# Designing a nanobody against the toxin RelE

The site considered here, on the bacterial addiction module toxin RelE, posed a mixed chemical problem. An exposed strand offered backbone hydrogen bonds, while the helices beside it interspersed hydrophobic side chains with charged ones. A binder had to cover this surface and repay the cost of any water stripped from its polar groups.

Target sequence: MRELLVSTLFKKDMKRAAKRGKDPAKLDRIINKIVAKEPLEFRHRPHRLSGDWTPCWECHIEPDWLLIWDEDEESVTLVRTGTHSDLFD

Starting nanobody: DVQLVESGGGLVQPGGSLRLSCAASGRTSSLHGMGWFRQAPGKEREFIGAIIWEPGLKYYAVSEKGRFTISRDNSKNTLYLQMNSLRPEDTAVYYCAAFTGKSFFLPDLPDAYWGQGTLVTVSS

Modelled complex:
Amino acid sequence: MRELLVSTLFKKDMKRAAKRGKDPAKLDRIINKIVAKEPLEFRHRPHRLSGDWTPCWECHIEPDWLLIWDEDEESVTLVRTGTHSDLFD
Amino acid sequence: DVQLVESGGGLVQPGGSLRLSCAASGRTSSLHGMGWFRQAPGKEREFIGAIIWEPGLKYYAVSEKGRFTISRDNSKNTLYLQMNSLRPEDTAVYYCAAFTGKSFFLPDLPDAYWGQGTLVTVSS
Repeated sequence: MRELLVSTLFKKDMKRAAKRGKDPAKLDRIINKIVAKEPLEFRHRPHRLSGDWTPCWECHIEPDWLLIWDEDEESVTLVRTGTHSDLFD
Repeated sequence: DVQLVESGGGLVQPGGSLRLSCAASGRTSSLHGMGWFRQAPGKEREFIGAIIWEPGLKYYAVSEKGRFTISRDNSKNTLYLQMNSLRPEDTAVYYCAAFTGKSFFLPDLPDAYWGQGTLVTVSS
């Protein structure tokens, strides 16, 4: 099982999501699959980001609740989470 | 109630190593995991890392240094923090925390138990 790394910004993002009533169990289930190298369900639409976000991945926890992460053979890094507006303003 | 006692802090020279311990006692059967935080003077408390007991996942704050390792002794309800290549910037009070909540991405939320802290000083 790979190690999980969390950024300071991700922790702040999660506090904001919790204040908005977002269900952390949805995020936990997705992260567990990513760490275990299990495929995400199609509805989460995982894909690579480009530009300043390279080589990060993105998926949809909900239609307007995004998760951005990076990964290698040893670890998964949780970079950001939030709405499209929160992350791409 | 859960009581947490940290130990192993002290004065160490730059480049040195320390191993911190945190012993949990009391109603430990309700815990979901344990972790380490630190607080330097004038700064906010900083997450270092944690272990979630099921499925045994270790997670860490992002660190360019890669110098800290968390481990657990299951037989003793004890959490360890191995710190290597210490620098003056690592000087802080190190706190152990224990979690009853299931969301491991918010370990500093209200249901956590905290130790009193152990001071680590890295001499300049």

Nothing was measured: all structures and effects on binding were computed predictions. Numbering runs sequentially along each chain rather than by an antibody scheme.

At the start, binder K58, Y60 and V62 formed backbone hydrogen bonds with the target strand at L4 and V6. In CDR3, the nanobody's third binding loop, F105 lay against target L4, V6, I31 and L78. Each candidate introduced substitutions into the working design, meaning the best binder so far.

## P107L/D108I

In CDR3, P107 had no steady contact and D108 formed a salt bridge with target K15. Predicted binding improved after P107L/D108I, and this became the working design.

I108 rested on target K11 and M14, while L107 made no lasting contact. The pose shifted: binder E44 now paired with target K15, F104 reached target L4, and F105 moved to target M14, A18, P24 and L27. The binder plausibly gained nonpolar packing while keeping a salt bridge.

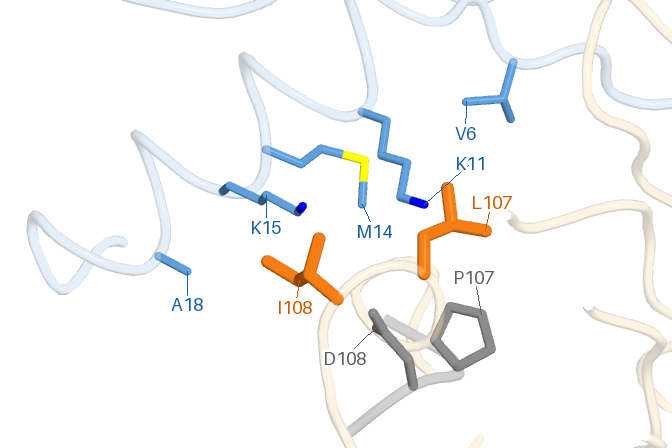
D108I and P107L, with the old binder laid onto the new pose, old side chains gray, new ones orange, and target K11, M14 and K15 blue. These views use one predicted model apiece and draw its polar contacts as dashes; the text follows the consensus of the predictions, so the two can differ.

## P55A/G56K/F105T

In CDR2, P55 contacted target M1 and G56 grazed it; F105 covered target M14, A18, P24 and L27. Carrying P55A/G56K/F105T, the binder was predicted to bind far worse than the working design.

K56 took over contact with target M1, but T105 retained only target P24. Threonine was probably too small and polar to cover the patch.

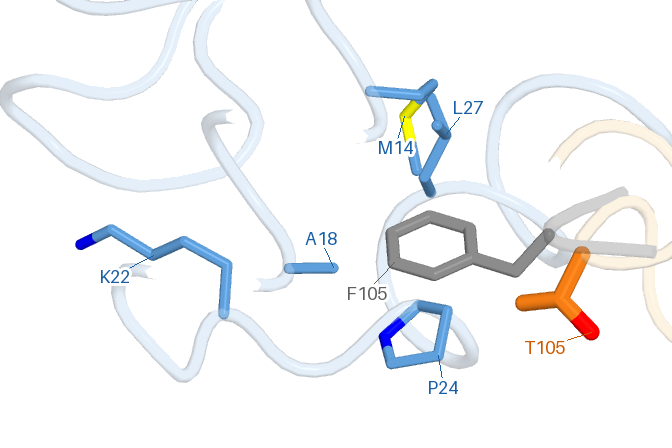
F105T beside target M14, A18, P24 and L27.

## P55S/K58R

P55 touched target M1, and K58, also in CDR2, bonded backbone to backbone with target L4. In the model, P55S/K58R appeared to leave binding no better or worse, and it was not retained.

R58 kept the backbone bond and added a salt bridge to target E3. Weaker contact with target M1 and loss of the bridge from E44 to target K15 may have offset this.

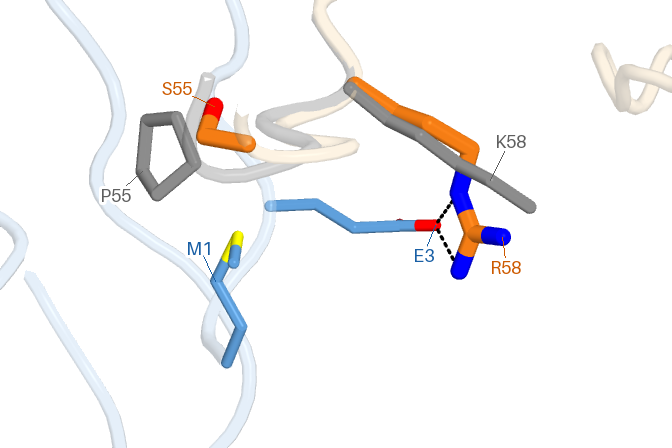
K58R and P55S with target M1 and E3.

## L57D/F104L/F105Y

L57 in CDR2 touched target M1. F104 contacted target L4 and I31, its backbone bonding to target D28, and F105 occupied the patch around target A18. As a result of L57D/F104L/F105Y, predicted affinity fell.

D57 only grazed the target, L104 lost target L4, and Y105 lost target L27. Thinner hydrophobic packing at several places was a likely cause.

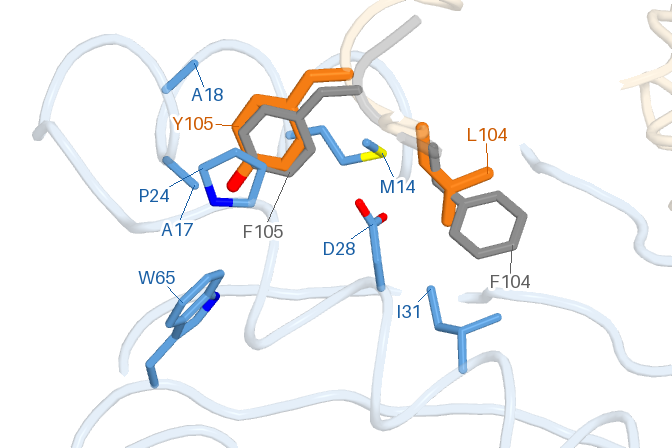
F105Y and F104L among target M14, A18, P24, D28 and I31.

## K58G/Y59F/S103T

K58 and its CDR2 neighbour Y59 both engaged target L4, while S103 in CDR3 hydrogen-bonded to target D28. Applied to the working design, K58G/Y59F/S103T disfavored predicted binding.

Both contacts with target L4 survived, and T103 traded the hydrogen bond for contact with target P24. These contacts did not clearly explain the decline, though glycine's flexibility can make strand pairing more costly.

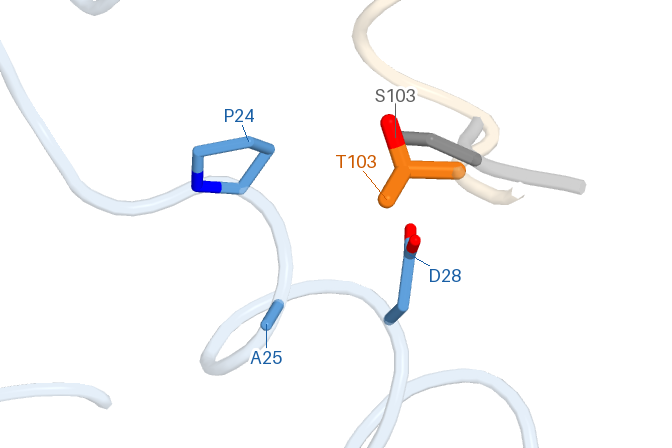
S103T near target P24, A25 and D28.

## Y59F/S103T

Again Y59 began against target L4 and S103 bonded to target D28, but K58 stayed in place. Predicted binding after Y59F/S103T was essentially unchanged, and the working design stood.

F59 still met target L4, and T103 touched target P24 and D28. The tyrosine hydroxyl seemed dispensable. Since the preceding candidate differed only by K58G, the comparison implicated glycine in that decline.

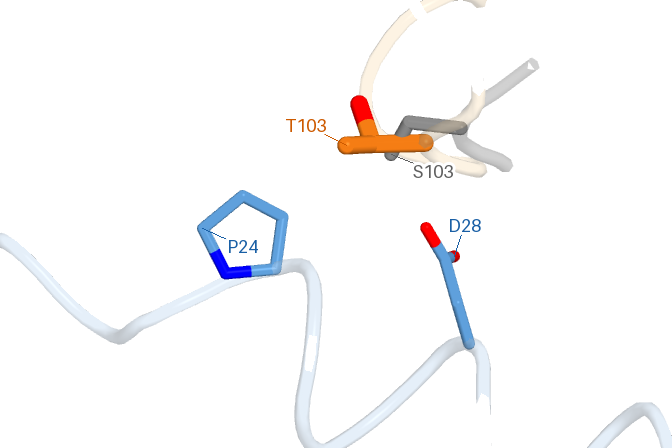
S103T with target P24 and D28.

## F104N/F105Y/I108R

F104 contacted target L4, I31 and D28, F105 covered the patch around target A18, and I108 lay on target K11 and M14. With F104N/F105Y/I108R, the binder was expected to bind worse than the working design.

N104 and R108 held no steady contacts, and Y105 merely brushed target D28. The more polar loop apparently lost its hydrophobic anchors, and target lysines may have repelled the arginine.

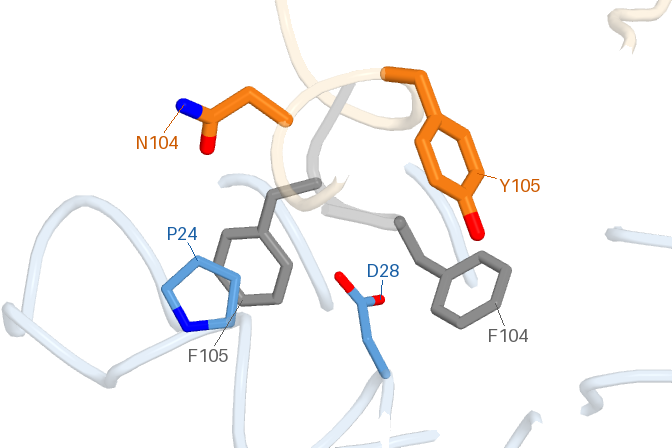
F105Y and F104N near target P24 and D28, with the old binder laid onto the new pose.

## P55M/K58F/F104Q

P55 touched target M1, K58 paired with target L4, and F104 lay against target L4 and I31. In the model, P55M/K58F/F104Q appeared to weaken binding.

M55 met target N32, F58 lost the strand hydrogen bond, and Q104 kept its backbone bond to target D28 without the hydrophobic contacts. Either loss could have contributed.

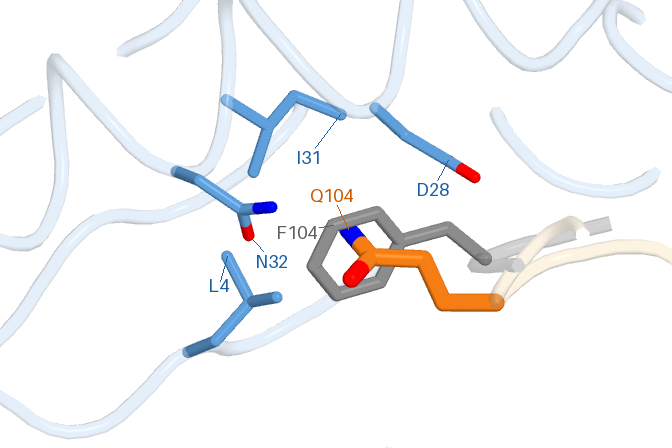
F104Q beside target L4, D28, I31 and N32.

## P55Y/Y59D/F104M

P55 contacted target M1, while Y59 and F104 both leaned on target L4. As a result of P55Y/Y59D/F104M, much predicted affinity was lost.

The binder could not be placed reliably, so no new contacts could explain the result. Burying aspartate against a leucine was one possible penalty.

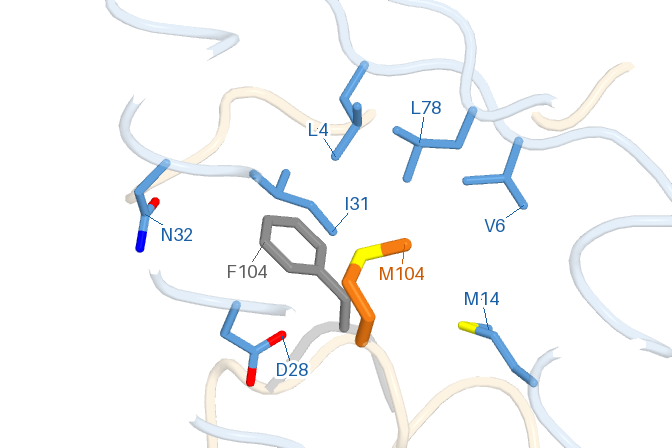
F104M with target L4, M14, D28 and I31.

## S29F/F104I/L106S

Neither S29 in CDR1 nor L106 in CDR3 had a steady contact; F104 rested on target L4 and I31. Applied to the working design, S29F/F104I/L106S strongly favored predicted binding, and all three substitutions were carried forward.

I104 now met target M14 and L27 and kept the backbone bond to target D28. Its branched side chain may have fitted better between the helices. F29 and S106 made no lasting contacts but could have influenced loop shape, so the credit remained shared.

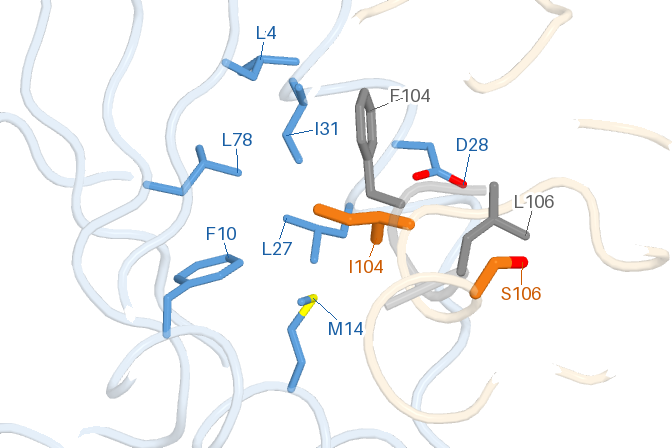
F104I and L106S with target L4, M14, L27, D28 and I31.

## S103K/F105V/I108E

S103 now touched target P24, F105 covered target M14, A17, A18 and P24, and I108 lay along target K11, M14 and K15. Predicted binding dropped sharply after S103K/F105V/I108E.

V105 moved to target F10 and I31, K103 and E108 made only glancing contacts, and binder I104 lost its packing. The loop apparently could not hold its arrangement with a smaller residue at 105 and charges on either side.

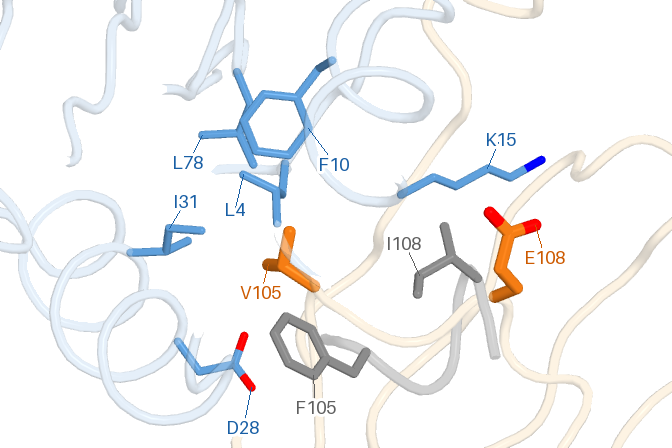
F105V and I108E near target F10, K15, D28 and I31, with the old binder laid onto the new pose.

## K58V/S103F/I108E

K58 paired with target L4, S103 touched target P24, and I108 spanned target K11, M14 and K15. Carrying K58V/S103F/I108E, the binder was predicted to bind far worse than the working design.

F103 spread over target P24, A25 and D28, but V58 lost the backbone bond and E108 scarcely reached target K15. The added contact presumably could not repay those losses.

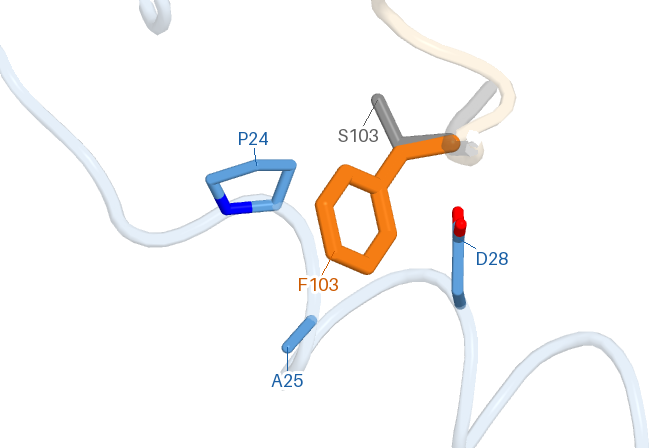
S103F beside target P24, A25 and D28.

## Y59W/S103G/L109F

Y59 contacted target L4, S103 touched target P24, and L109 in CDR3 grazed target A18. In the model, Y59W/S103G/L109F appeared to leave the binder far worse at binding.

W59 added target V6 and F109 settled on target K15 and A18, while G103 lost target P24 and F105 lost target A17. The contacts hardly explained so large a decline; crowding or a looser loop might have contributed.

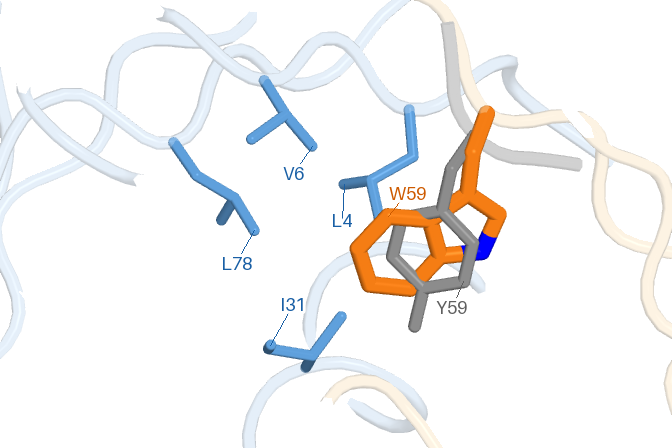
Y59W among target L4, V6, I31 and L78.

## I104V/F105R

I104 contacted target M14 and L27, and F105 covered target M14, A17, A18 and P24. As a result of I104V/F105R, predicted affinity fell steeply.

V104 met target L27 and I31, while R105 retained only target P24. Both positions had lost target M14, and arginine's charge probably suited this nonpolar patch poorly.

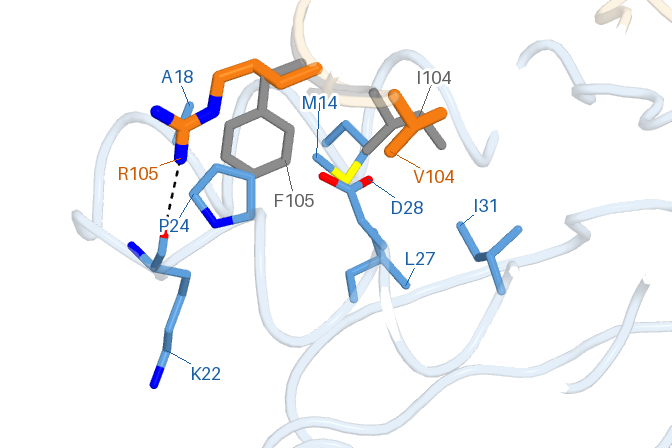
I104V and F105R with target M14, A18, P24, L27 and I31.

## P55Y/S103N/I108Y

P55 now rested on target N32, S103 on target P24, and I108 on target K11, M14 and K15. Introduced into the working design, P55Y/S103N/I108Y disfavored computed binding.

Y55 added target D28 and N103 kept target P24, but Y108 lost target K15, and binder K58 lost its strand hydrogen bond. The bulky rings may have displaced the binder.

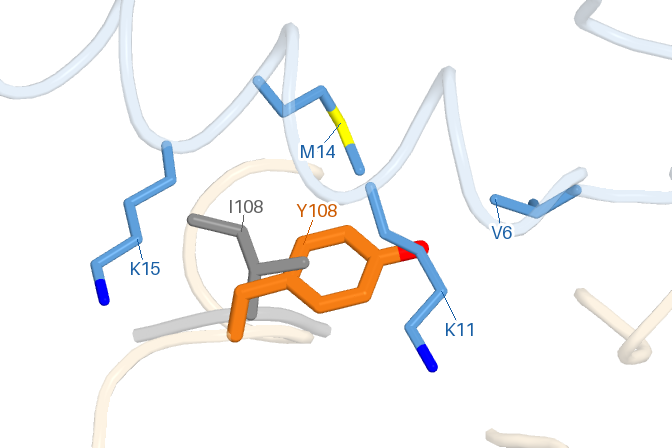
I108Y near target V6, K11, M14 and K15.

## L31I/K58R/D111Q

Binder L31 in CDR1 and D111 in CDR3 had no steady contacts, while K58 paired with target L4. Predicted binding improved after L31I/K58R/D111Q, and this became the working design.

R58 kept the backbone bond and added a salt bridge to target E3; binder I31 and Q111 gained no contacts. The bridge plausibly helped, but K58R had brought no net gain alongside P55S, so the accompanying substitutions or the changed background may also have mattered.

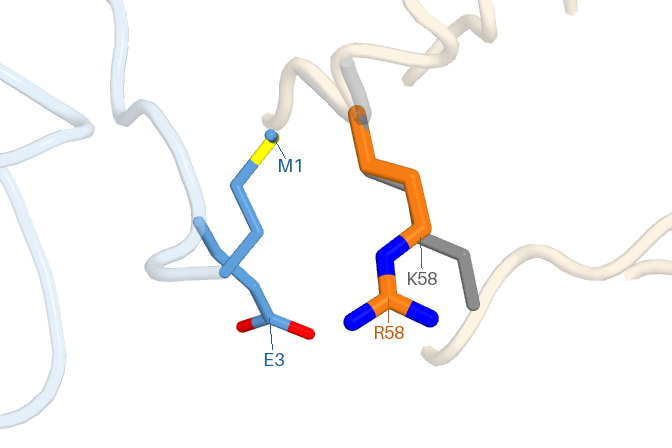
K58R with target M1 and E3.

## P55T/I108E

P55 only brushed target N32, whereas I108 lay along target K11, M14 and K15. With P55T/I108E, the binder was expected to bind far worse than the working design.

T55 grazed target M1. E108 retained only target K11 and formed no salt bridge, and binder F105 slipped off target A17 and A18. The target lysines probably offered their hydrocarbon stems here, a poor setting for a carboxylate.

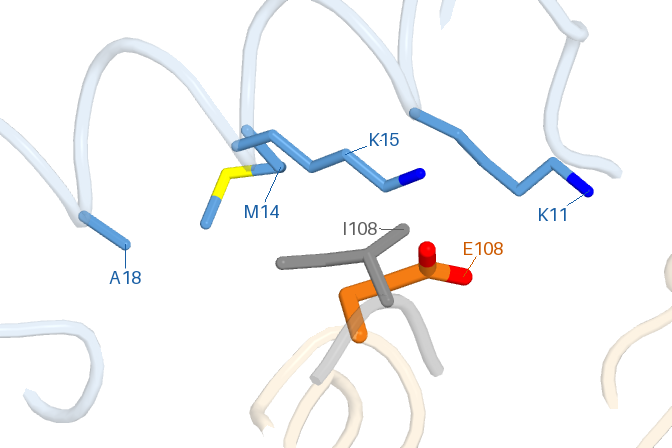
I108E beside target K11, M14, K15 and A18.

## The final design and what RelE wants from a binder

The best design carried S29F/L31I/K58R/F104I/L106S/P107L/D108I/D111Q. It was predicted to bind far better than the starting nanobody, with a confidently modelled interface.

Final sequence: DVQLVESGGGLVQPGGSLRLSCAASGRTFSIHGMGWFRQAPGKEREFIGAIIWEPGLRYYAVSEKGRFTISRDNSKNTLYLQMNSLRPEDTAVYYCAAFTGKSIFSLILPQAYWGQGTLVTVSS

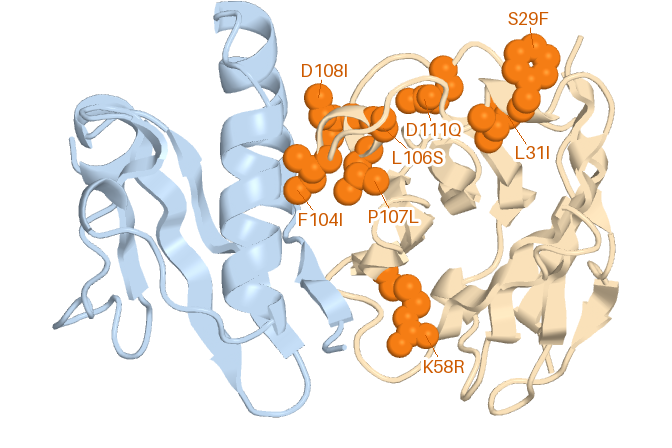
The whole final complex, with the target pale blue, the binder pale orange, and side chains that differ from the start as orange spheres.

The predictions favored backbone pairing of binder positions 58, 60 and 62 with target L4 and V6. Arginine at 58 could also reach target E3, and tyrosine or phenylalanine at 59 covered target L4. Across the helices they favored a hydrophobic CDR3: isoleucine at 104 against target M14 and L27, phenylalanine at 105 over target M14, A17, A18 and P24, and isoleucine at 108 along target K11, M14 and K15. Serine or threonine sufficed at 103.

The predictions disfavored candidates that replaced F105, put a charge or tyrosine at 108, placed an amide at 104, or introduced glycine, valine or phenylalanine at 58, or aspartate or tryptophan at 59. Because substitutions came in groups, most of these preferences remained inferences. The recurring pattern was that intact strand pairing and well-fitted hydrophobic side chains counted for more than added bulk, and that a lysine on the target did not necessarily call for an acid on the binder.